Client: The target is the HTH-type transcriptional regulator NmtR: MLHGDLTTAKKYFFSALSDETRLSILYALKENGGMCVNDICEATGKDQSLISHHMACLRNCGLVNTEKDGKFVVYSIKNELISQILDLSDKHVKEMFEGILSCEVVKNKRSS

The starting antibody Fv is: VH: EVQLQESGPSLVKPSQTLSLTCSVTGVFSRRRLLNWIRKFPGNKFEYMGYIYSSGSTNYNPSLKSRISFTRDTSKNQFYLKLNSVTTEDTATYYCAILGKRIWGAGTTVTVSS VL: DVVMTQSPVSLPVSLGDQASISCRSSQSLFEYFGYTPLHWFLQKPGQSPKLLIYKTSKRVSGVPDRFSGSGSGTDFTFKISRVEAEDLGVYFCFQQDDYPYTFGGGTKLEIK

Computed backbone of the complex, before any changes:
Amino acid sequence: MLHGDLTTAKKYFFSALSDETRLSILYALKENGGMCVNDICEATGKDQSLISHHMACLRNCGLVNTEKDGKFVVYSIKNELISQILDLSDKHVKEMFEGILSCEVVKNKRSS
Amino acid sequence: EVQLQESGPSLVKPSQTLSLTCSVTGVFSRRRLLNWIRKFPGNKFEYMGYIYSSGSTNYNPSLKSRISFTRDTSKNQFYLKLNSVTTEDTATYYCAILGKRIWGAGTTVTVSS
Amino acid sequence: DVVMTQSPVSLPVSLGDQASISCRSSQSLFEYFGYTPLHWFLQKPGQSPKLLIYKTSKRVSGVPDRFSGSGSGTDFTFKISRVEAEDLGVYFCFQQDDYPYTFGGGTKLEIK
Repeated sequence: MLHGDLTTAKKYFFSALSDETRLSILYALKENGGMCVNDICEATGKDQSLISHHMACLRNCGLVNTEKDGKFVVYSIKNELISQILDLSDKHVKEMFEGILSCEVVKNKRSS
Repeated sequence: EVQLQESGPSLVKPSQTLSLTCSVTGVFSRRRLLNWIRKFPGNKFEYMGYIYSSGSTNYNPSLKSRISFTRDTSKNQFYLKLNSVTTEDTATYYCAILGKRIWGAGTTVTVSS
Repeated sequence: DVVMTQSPVSLPVSLGDQASISCRSSQSLFEYFGYTPLHWFLQKPGQSPKLLIYKTSKRVSGVPDRFSGSGSGTDFTFKISRVEAEDLGVYFCFQQDDYPYTFGGGTKLEIK
């Protein structure tokens, strides 16, 4: 299998996190707990088609759970580990804020 | 429509454990974050921490050695235990779902011998 | 911990006056997705806290437009353009940037 090593899986996992819309969804879910698509659209200010697109990625990359609650599909943070990753990233990024925003390697990758 | 109601003793003796219950009624997803917040005499609020839908907890570091949060999903109830209380723990205790802007009515606890 | 300092502690007004309440943080609060998680709520005697303004300047649905919020960094302001009797009570700011979250000491809005 060409994608059988742990490093490749980590690369895909972090790539799923490196999107502003997906981050805003994850933080909405972390702050509020479970939410349906309409709640997520309201909280993020994004339309339903965009949110649905990103939810597929988040679900497939193991960042969110889905479950039925009556007639609605409800999304939530996958587990405690994902919440802890977000919390730790907040702590580190706040400490290194200006250095990260000045990083030429990351900025060049994102500008295209 | 979700409603929160705190319950527990109104009087606790110093050195005892304070136990409070937050009961959730109405249409409530067990996937919400539940926050515990207290208000001391003199209008001073303190954020105590939260319990996440998965059961994960996060405590205010100032309370971490004395506090625990739990939940019972079958009863839709959330619990707070605060060990070794002193008169400085006298406060009105609230549970809240901050993301939905829902607060309980609060329950006043006096710590006195 | 981030210390939130409110001023004034007491704000006596006549009905119809403008009221202005200041909230200062001991460190600059970060922006998340374009806004700062600094909130304003009112508590009247014997009642639960009621959120009025969230994310610095956003009014909760149903809150009259005479209420407004502004600010960034360390300095935040809450204003009532024309005070009405129903506005009396204690106003608090609340930050959700740095854990543990912290509250201002309150400003009592009362009749002169």

Where does it sit?

Consultant: All structures and outcomes here are computed, not measured, and numbering runs sequentially along each chain. The heavy-chain loops cover target Lys30 to Gly34 and reach its Asp39, Glu67 and Glu80. The light-chain loops meet the target helix spanning Glu20 to Tyr27, plus its Lys94 and Phe97.

Client: The first round is light-chain Y35V. That tyrosine has no stable contact with the target.

Consultant: Predicted binding is essentially unchanged. Valine makes no lasting contact either, so the starting design stays.

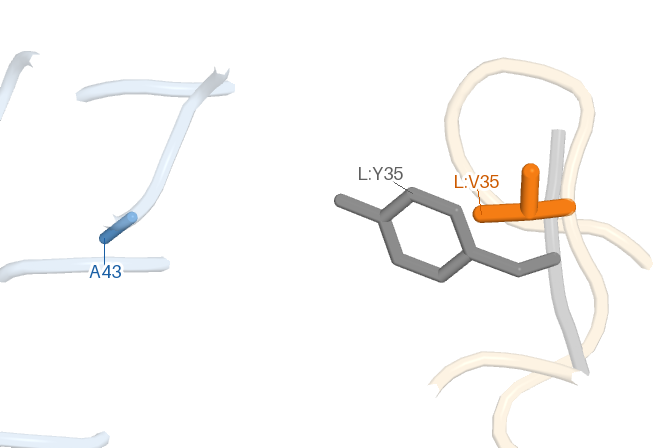
Light-chain Y35V with target Ala43, showing the old side chain in gray, the new one in orange and the target in blue. Only one of the repeated predictions is pictured each time, with dashes for its possible hydrogen bonds; some don't hold up in repeat predictions, and the text doesn't count them.

Client: What about heavy-chain R32E, where arginine only grazes target Asn32, Gly33 and Gly34?

Consultant: That is a predicted loss. Glutamate grazes the same residues, but the pose shifts, and heavy-chain Arg31 loses its backbone hydrogen bond to target Gly34 and its salt bridge to Glu67. Negative charge may suit this acidic region poorly.

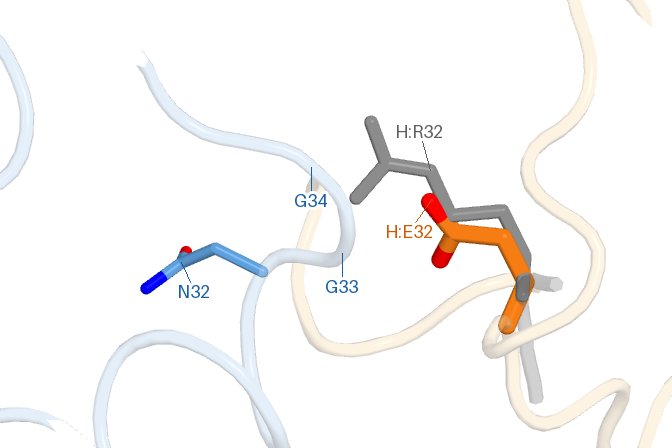
Heavy-chain R32E with target Asn32, Gly33 and Gly34, the old binder overlaid on the new pose.

Client: Heavy-chain Tyr52 rests against target Lys30. What does Y52D do?

Consultant: The modelled interaction gets stronger, making this the best design so far. Aspartate has no persistent contact, and heavy-chain Ser56 lets go of target Glu80. However, heavy-chain Arg32 now lies against target Met35 and forms a salt bridge with Asp39. Removing the bulky ring probably lets the neighboring loop settle closer.

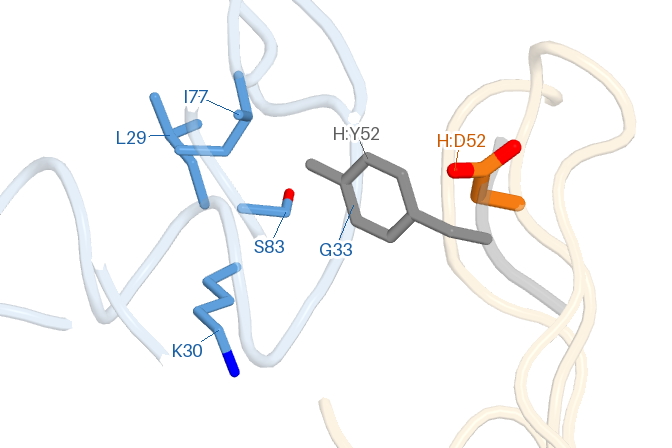
Heavy-chain Y52D with target Leu29, Lys30, Gly33, Ile77 and Ser83.

Client: Next is heavy-chain R31F. Arginine bonds backbone to backbone with target Gly34, touches Val74 and pairs with Glu67.

Consultant: Predicted binding holds level, so the mutation is not kept. Phenylalanine retains the backbone bond and lies across target Glu67, Asp69 and Val74, while heavy-chain Arg30 takes over the salt bridge. These changes seem to offset what is lost.

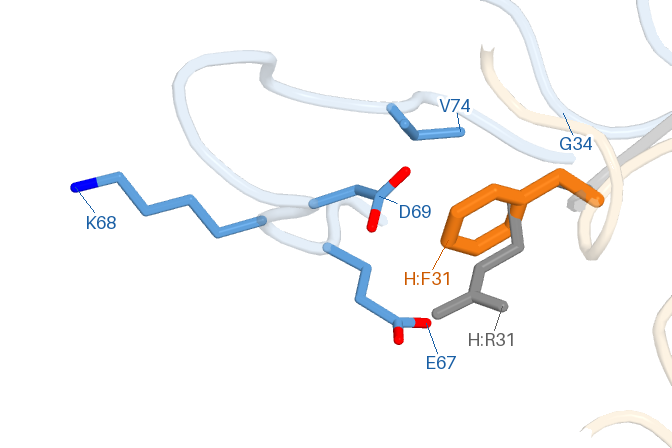
Heavy-chain R31F with target Gly34, Glu67, Lys68, Asp69 and Val74.

Client: Then heavy-chain G99E with light-chain D97A? The glycine brushes target Asn32, and the aspartate holds target Lys94 by a salt bridge and a backbone hydrogen bond.

Consultant: A large predicted loss, with no reliable pose. Alanine cannot form the salt bridge, and glutamate may crowd the space around the glycine, but their effects cannot be separated.

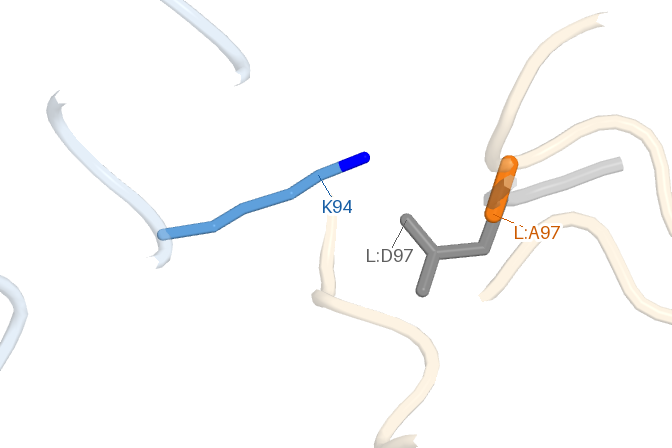
Light-chain D97A with target Lys94.

Client: How about heavy-chain R31Y, replacing that arginine beside target Gly34, Glu67 and Val74?

Consultant: There is no clear predicted change, and arginine stays. Tyrosine sits much as phenylalanine does and adds a hydrogen bond to target Asp69. Heavy-chain Arg30 again pairs with target Glu67, which may explain the tolerance.

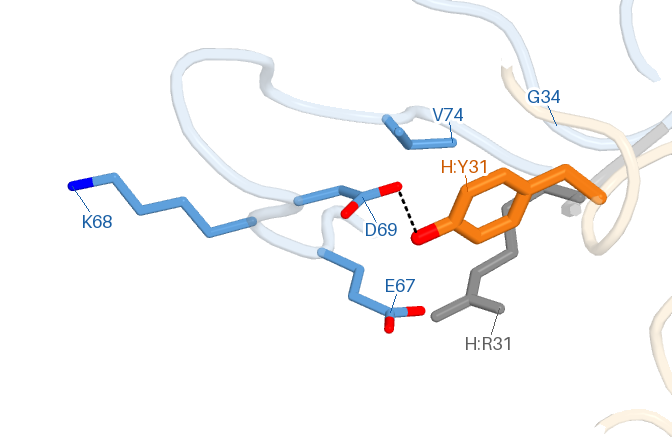
Heavy-chain R31Y with target Gly34, Glu67, Lys68, Asp69 and Val74.

Client: Heavy-chain Leu33 touches target Glu31, Asn32 and Gly33, with a backbone hydrogen bond to Asn32. And L33N?

Consultant: Predicted binding is stronger, and the mutation joins Y52D in the best design so far. Asparagine keeps that bond and adds hydrogen bonds to the backbone of target Lys30 and Glu31. Its amide likely satisfies polar groups exposed at the helix end, which leucine cannot do. The gain comes despite heavy-chain Lys100 losing its salt bridge to target Asp39.

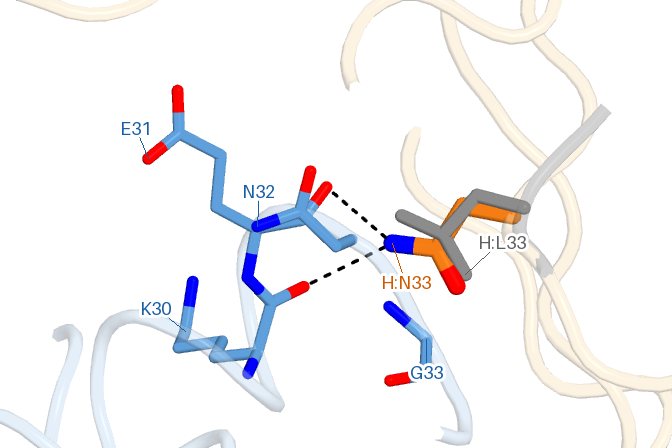
Heavy-chain L33N with target Lys30, Glu31, Asn32 and Gly33.

Client: What of heavy-chain R30Y? In this design the arginine has no dependable contact.

Consultant: The modelled interaction is about the same, so it is not adopted. Tyrosine only skims target Asp69, and new contacts from heavy-chain Phe28 and Arg31 bring no evident benefit.

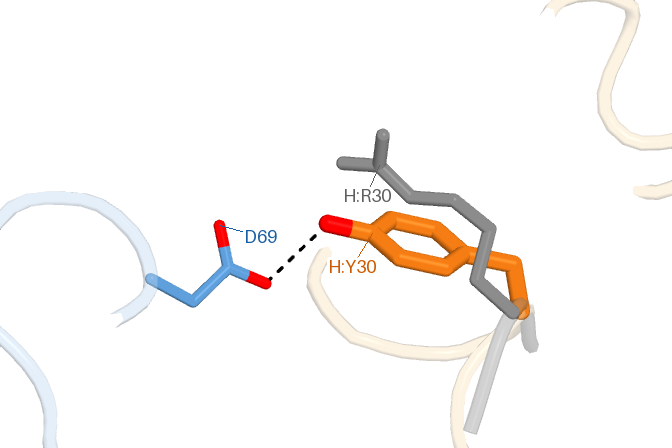
Heavy-chain R30Y with target Asp69.

Client: And heavy-chain S56A, where serine now scarcely reaches target Glu80?

Consultant: Predicted binding holds steady, and serine stays. Alanine is equally peripheral, suggesting that the hydroxyl contributes little here.

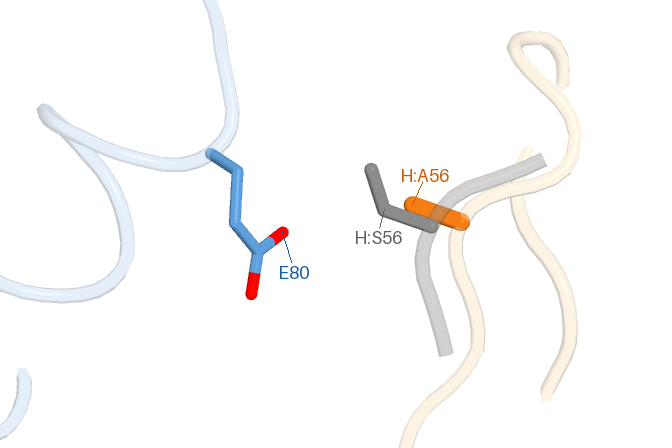
Heavy-chain S56A with target Glu80.

Client: Consider light-chain F30W/F33Y. Phe30 leans on target Lys94 and Phe97, while Phe33 covers target Glu20, Leu23, Ser24 and Tyr27.

Consultant: Predicted binding is weaker. Tryptophan keeps the same partners, and tyrosine hydrogen-bonds to the backbone of target Leu23 and Ser24 but loses Tyr27. Light-chain Asp97 also loses its backbone bond to target Lys94, and Asp98 its salt bridge. The larger rings may disturb a close fit, though neither can be singled out.

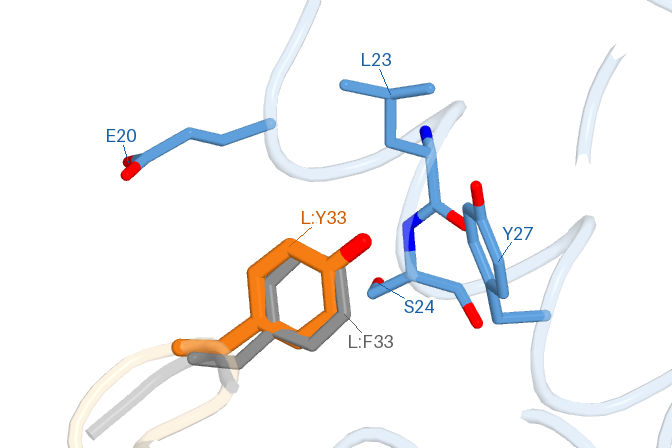
Light-chain F33Y with target Glu20, Leu23, Ser24 and Tyr27.

Client: What about heavy-chain R31K with light-chain F30I? The arginine meets target Gly34, Glu67 and Val74, and the phenylalanine target Lys94 and Phe97.

Consultant: The modelled interaction gets weaker. Lysine preserves the arginine's contacts, whereas isoleucine no longer reaches target Phe97. Lost aromatic packing is the likelier cause, but neither mutation is tried alone.

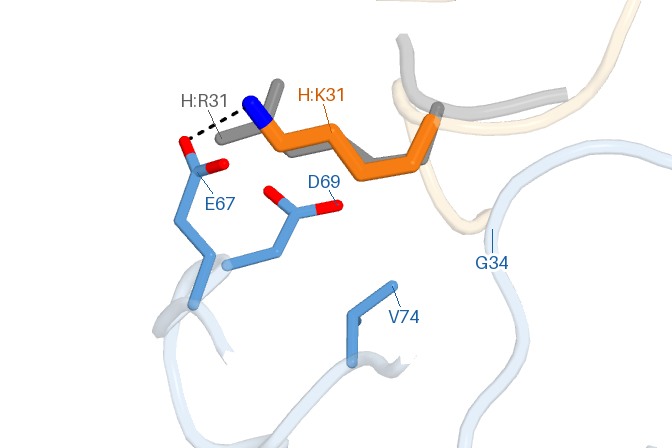
Heavy-chain R31K with target Gly34, Glu67, Asp69 and Val74.

Client: Now light-chain F30E/F33E, changing the ring beside target Lys94 and Phe97 and the ring along its Glu20 to Tyr27 helix.

Consultant: Predicted binding is far weaker, and no trustworthy pose emerges. Carboxylates are costly to bury, and presumably cannot replace rings against target Phe97, Leu23 and Tyr27. Target Glu20 may add repulsion.

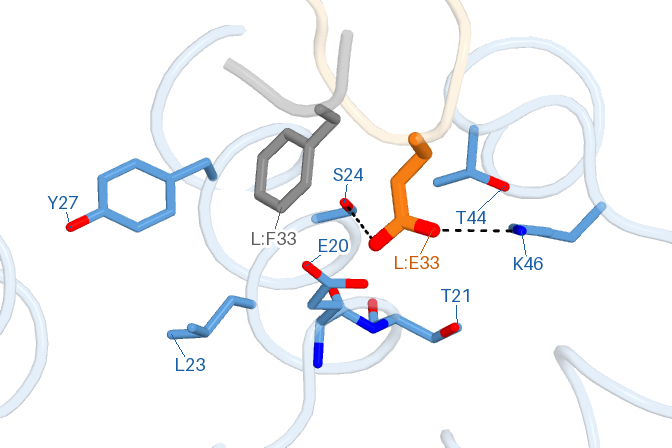
Light-chain F33E with target Glu20, Leu23, Ser24, Tyr27 and their neighbors.

Client: And heavy-chain G99S with light-chain F33E? The glycine just touches target Asn32, and the phenylalanine covers that same helix.

Consultant: Another large predicted loss, with the pose unresolved. F33E is shared with the previous round, which casts suspicion on it. However, both substitutions of heavy-chain Gly99 also accompany large losses, so serine may contribute.

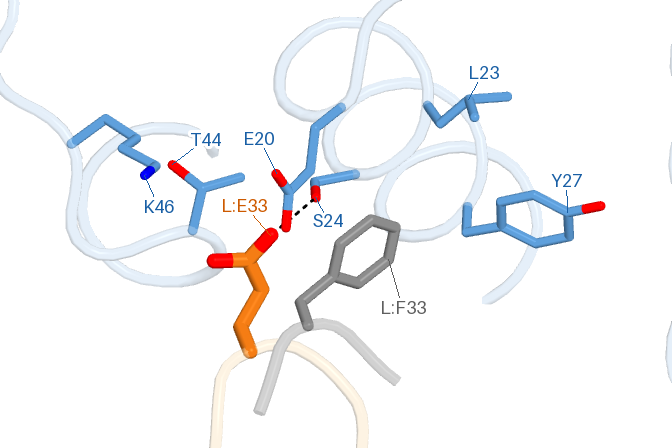
Light-chain F33E with target Glu20, Leu23, Ser24, Tyr27, Thr44 and Lys46.

Client: What does heavy-chain S56P do to serine's faint contact with target Glu80?

Consultant: It makes no real predicted difference and is not kept. Proline stays just as marginal, and its restricted backbone appears to be tolerated.

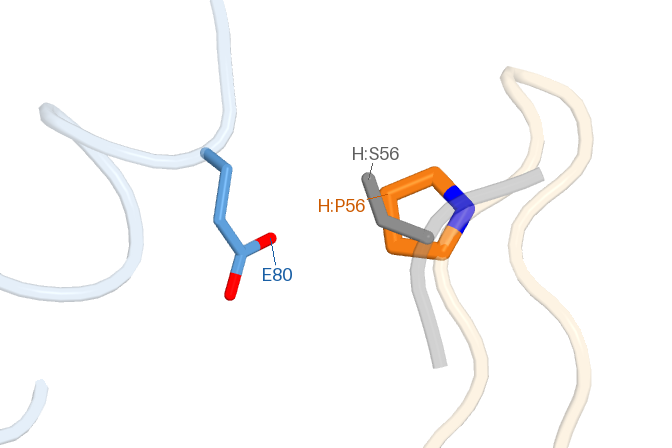
Heavy-chain S56P with target Glu80.

Client: Heavy-chain Arg32 lies against target Met35 and pairs with Asp39. How does R32Q fare?

Consultant: It gives a predicted loss. Glutamine hydrogen-bonds to the backbone of target Gly34 but gives up both of those contacts. Together with R32E, this suggests that the position favors a long, positive side chain.

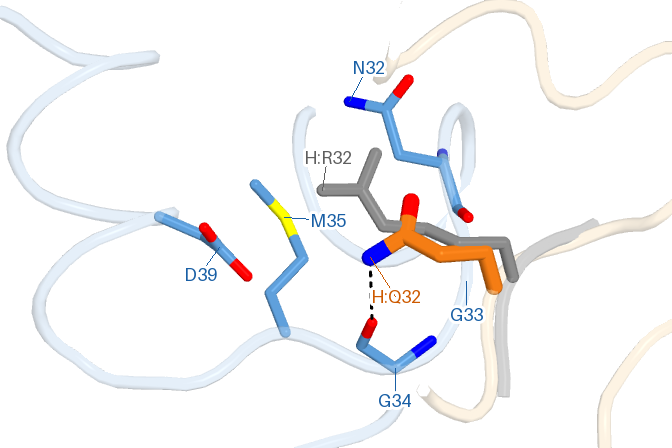
Heavy-chain R32Q with target Asn32, Gly33, Gly34, Met35 and Asp39.

Client: Next, heavy-chain R31F with light-chain Q96K. The arginine contacts target Gly34, Glu67 and Val74, and the glutamine hardly reaches target Glu31.

Consultant: A predicted gain, and both enter the best design so far. Lysine rests against target Glu31 and forms a salt bridge with it. Phenylalanine covers target Gly34, Glu67, Asp69 and Val74, with heavy-chain Arg30 again pairing with Glu67. Since R31F alone is neutral, the lysine is the likelier source, although that comparison predates heavy-chain L33N.

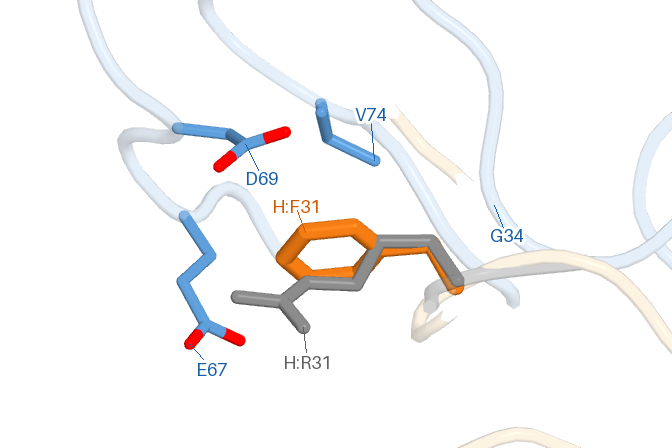
Heavy-chain R31F with target Gly34, Glu67, Asp69 and Val74.

Client: And light-chain D98E, where aspartate forms a salt bridge with target Lys94?

Consultant: Predicted binding is much the same, so aspartate remains. Glutamate keeps the bridge, and the flexible lysine probably accommodates either length.

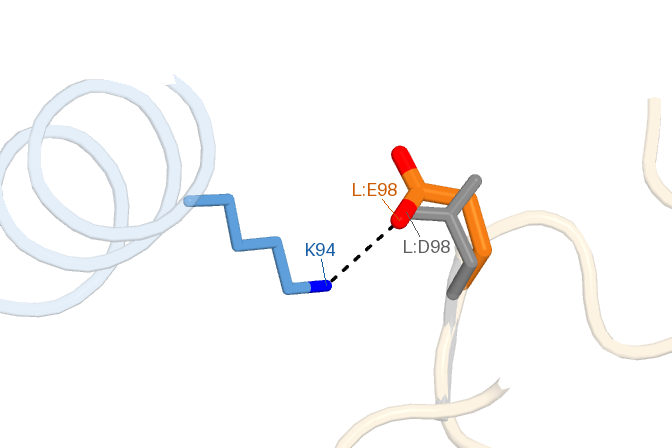
Light-chain D98E with target Lys94.

Client: What about heavy-chain D52T with light-chain Y35N? Neither old residue holds a lasting contact.

Consultant: The modelled interaction stays level, and neither is kept. The new residues make no stable contacts either. This supports the idea that Y52D helps by removing bulk rather than adding charge.

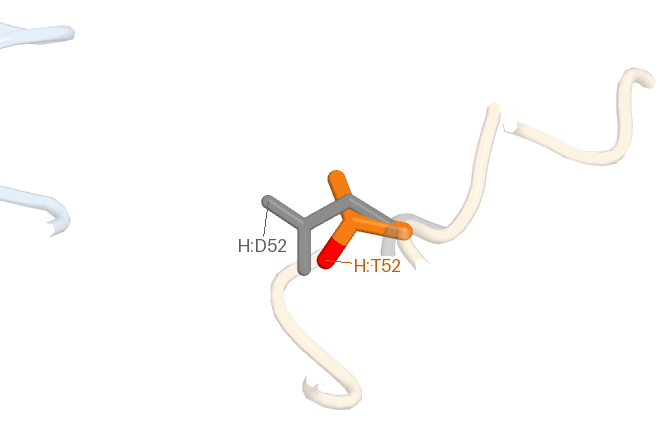
Heavy-chain D52T, with no target residue near enough to draw.

Client: Which design is best overall?

Consultant: The one with heavy-chain R31F/L33N/Y52D and light-chain Q96K. Its predicted binding is far stronger than at the start, and its interface is modelled with confidence.

Its sequence is: VH: EVQLQESGPSLVKPSQTLSLTCSVTGVFSRFRNLNWIRKFPGNKFEYMGYIDSSGSTNYNPSLKSRISFTRDTSKNQFYLKLNSVTTEDTATYYCAILGKRIWGAGTTVTVSS VL: DVVMTQSPVSLPVSLGDQASISCRSSQSLFEYFGYTPLHWFLQKPGQSPKLLIYKTSKRVSGVPDRFSGSGSGTDFTFKISRVEAEDLGVYFCFQKDDYPYTFGGGTKLEIK

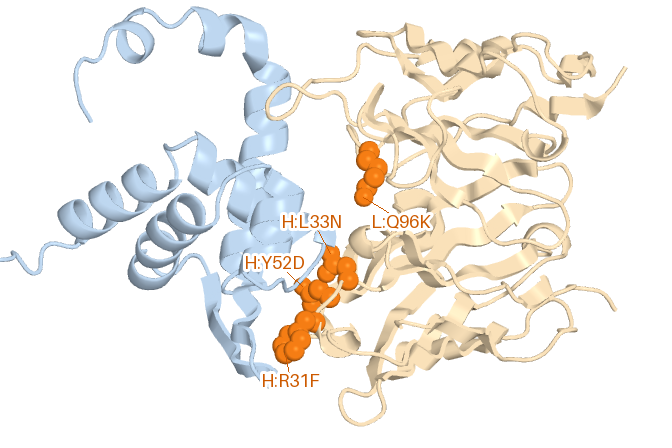
The whole final complex, with the target pale blue, the binder pale orange and the side chains that differ from the start as orange spheres.

Client: So what does this target want from a binder?

Consultant: The predictions favor a heavy-chain loop fitted closely to target Lys30 through Met35, with Asn33 bonding to the target backbone and Arg32 reaching target Asp39. Heavy-chain position 31 accepts arginine or an aromatic ring, with Arg30 pairing with target Glu67 when a ring is present. A small residue suits heavy-chain position 52, while position 56 is tolerant.

On the light chain, they favor phenylalanines at 30 and 33 against the target's helices, lysine at 96 facing target Glu31, and acidic residues at 97 and 98 around target Lys94.

They argue against glutamate or glutamine at heavy-chain 32. On the evidence of paired mutations only, they also caution against resizing or charging the light-chain phenylalanines, removing light-chain Asp97, or replacing heavy-chain Gly99.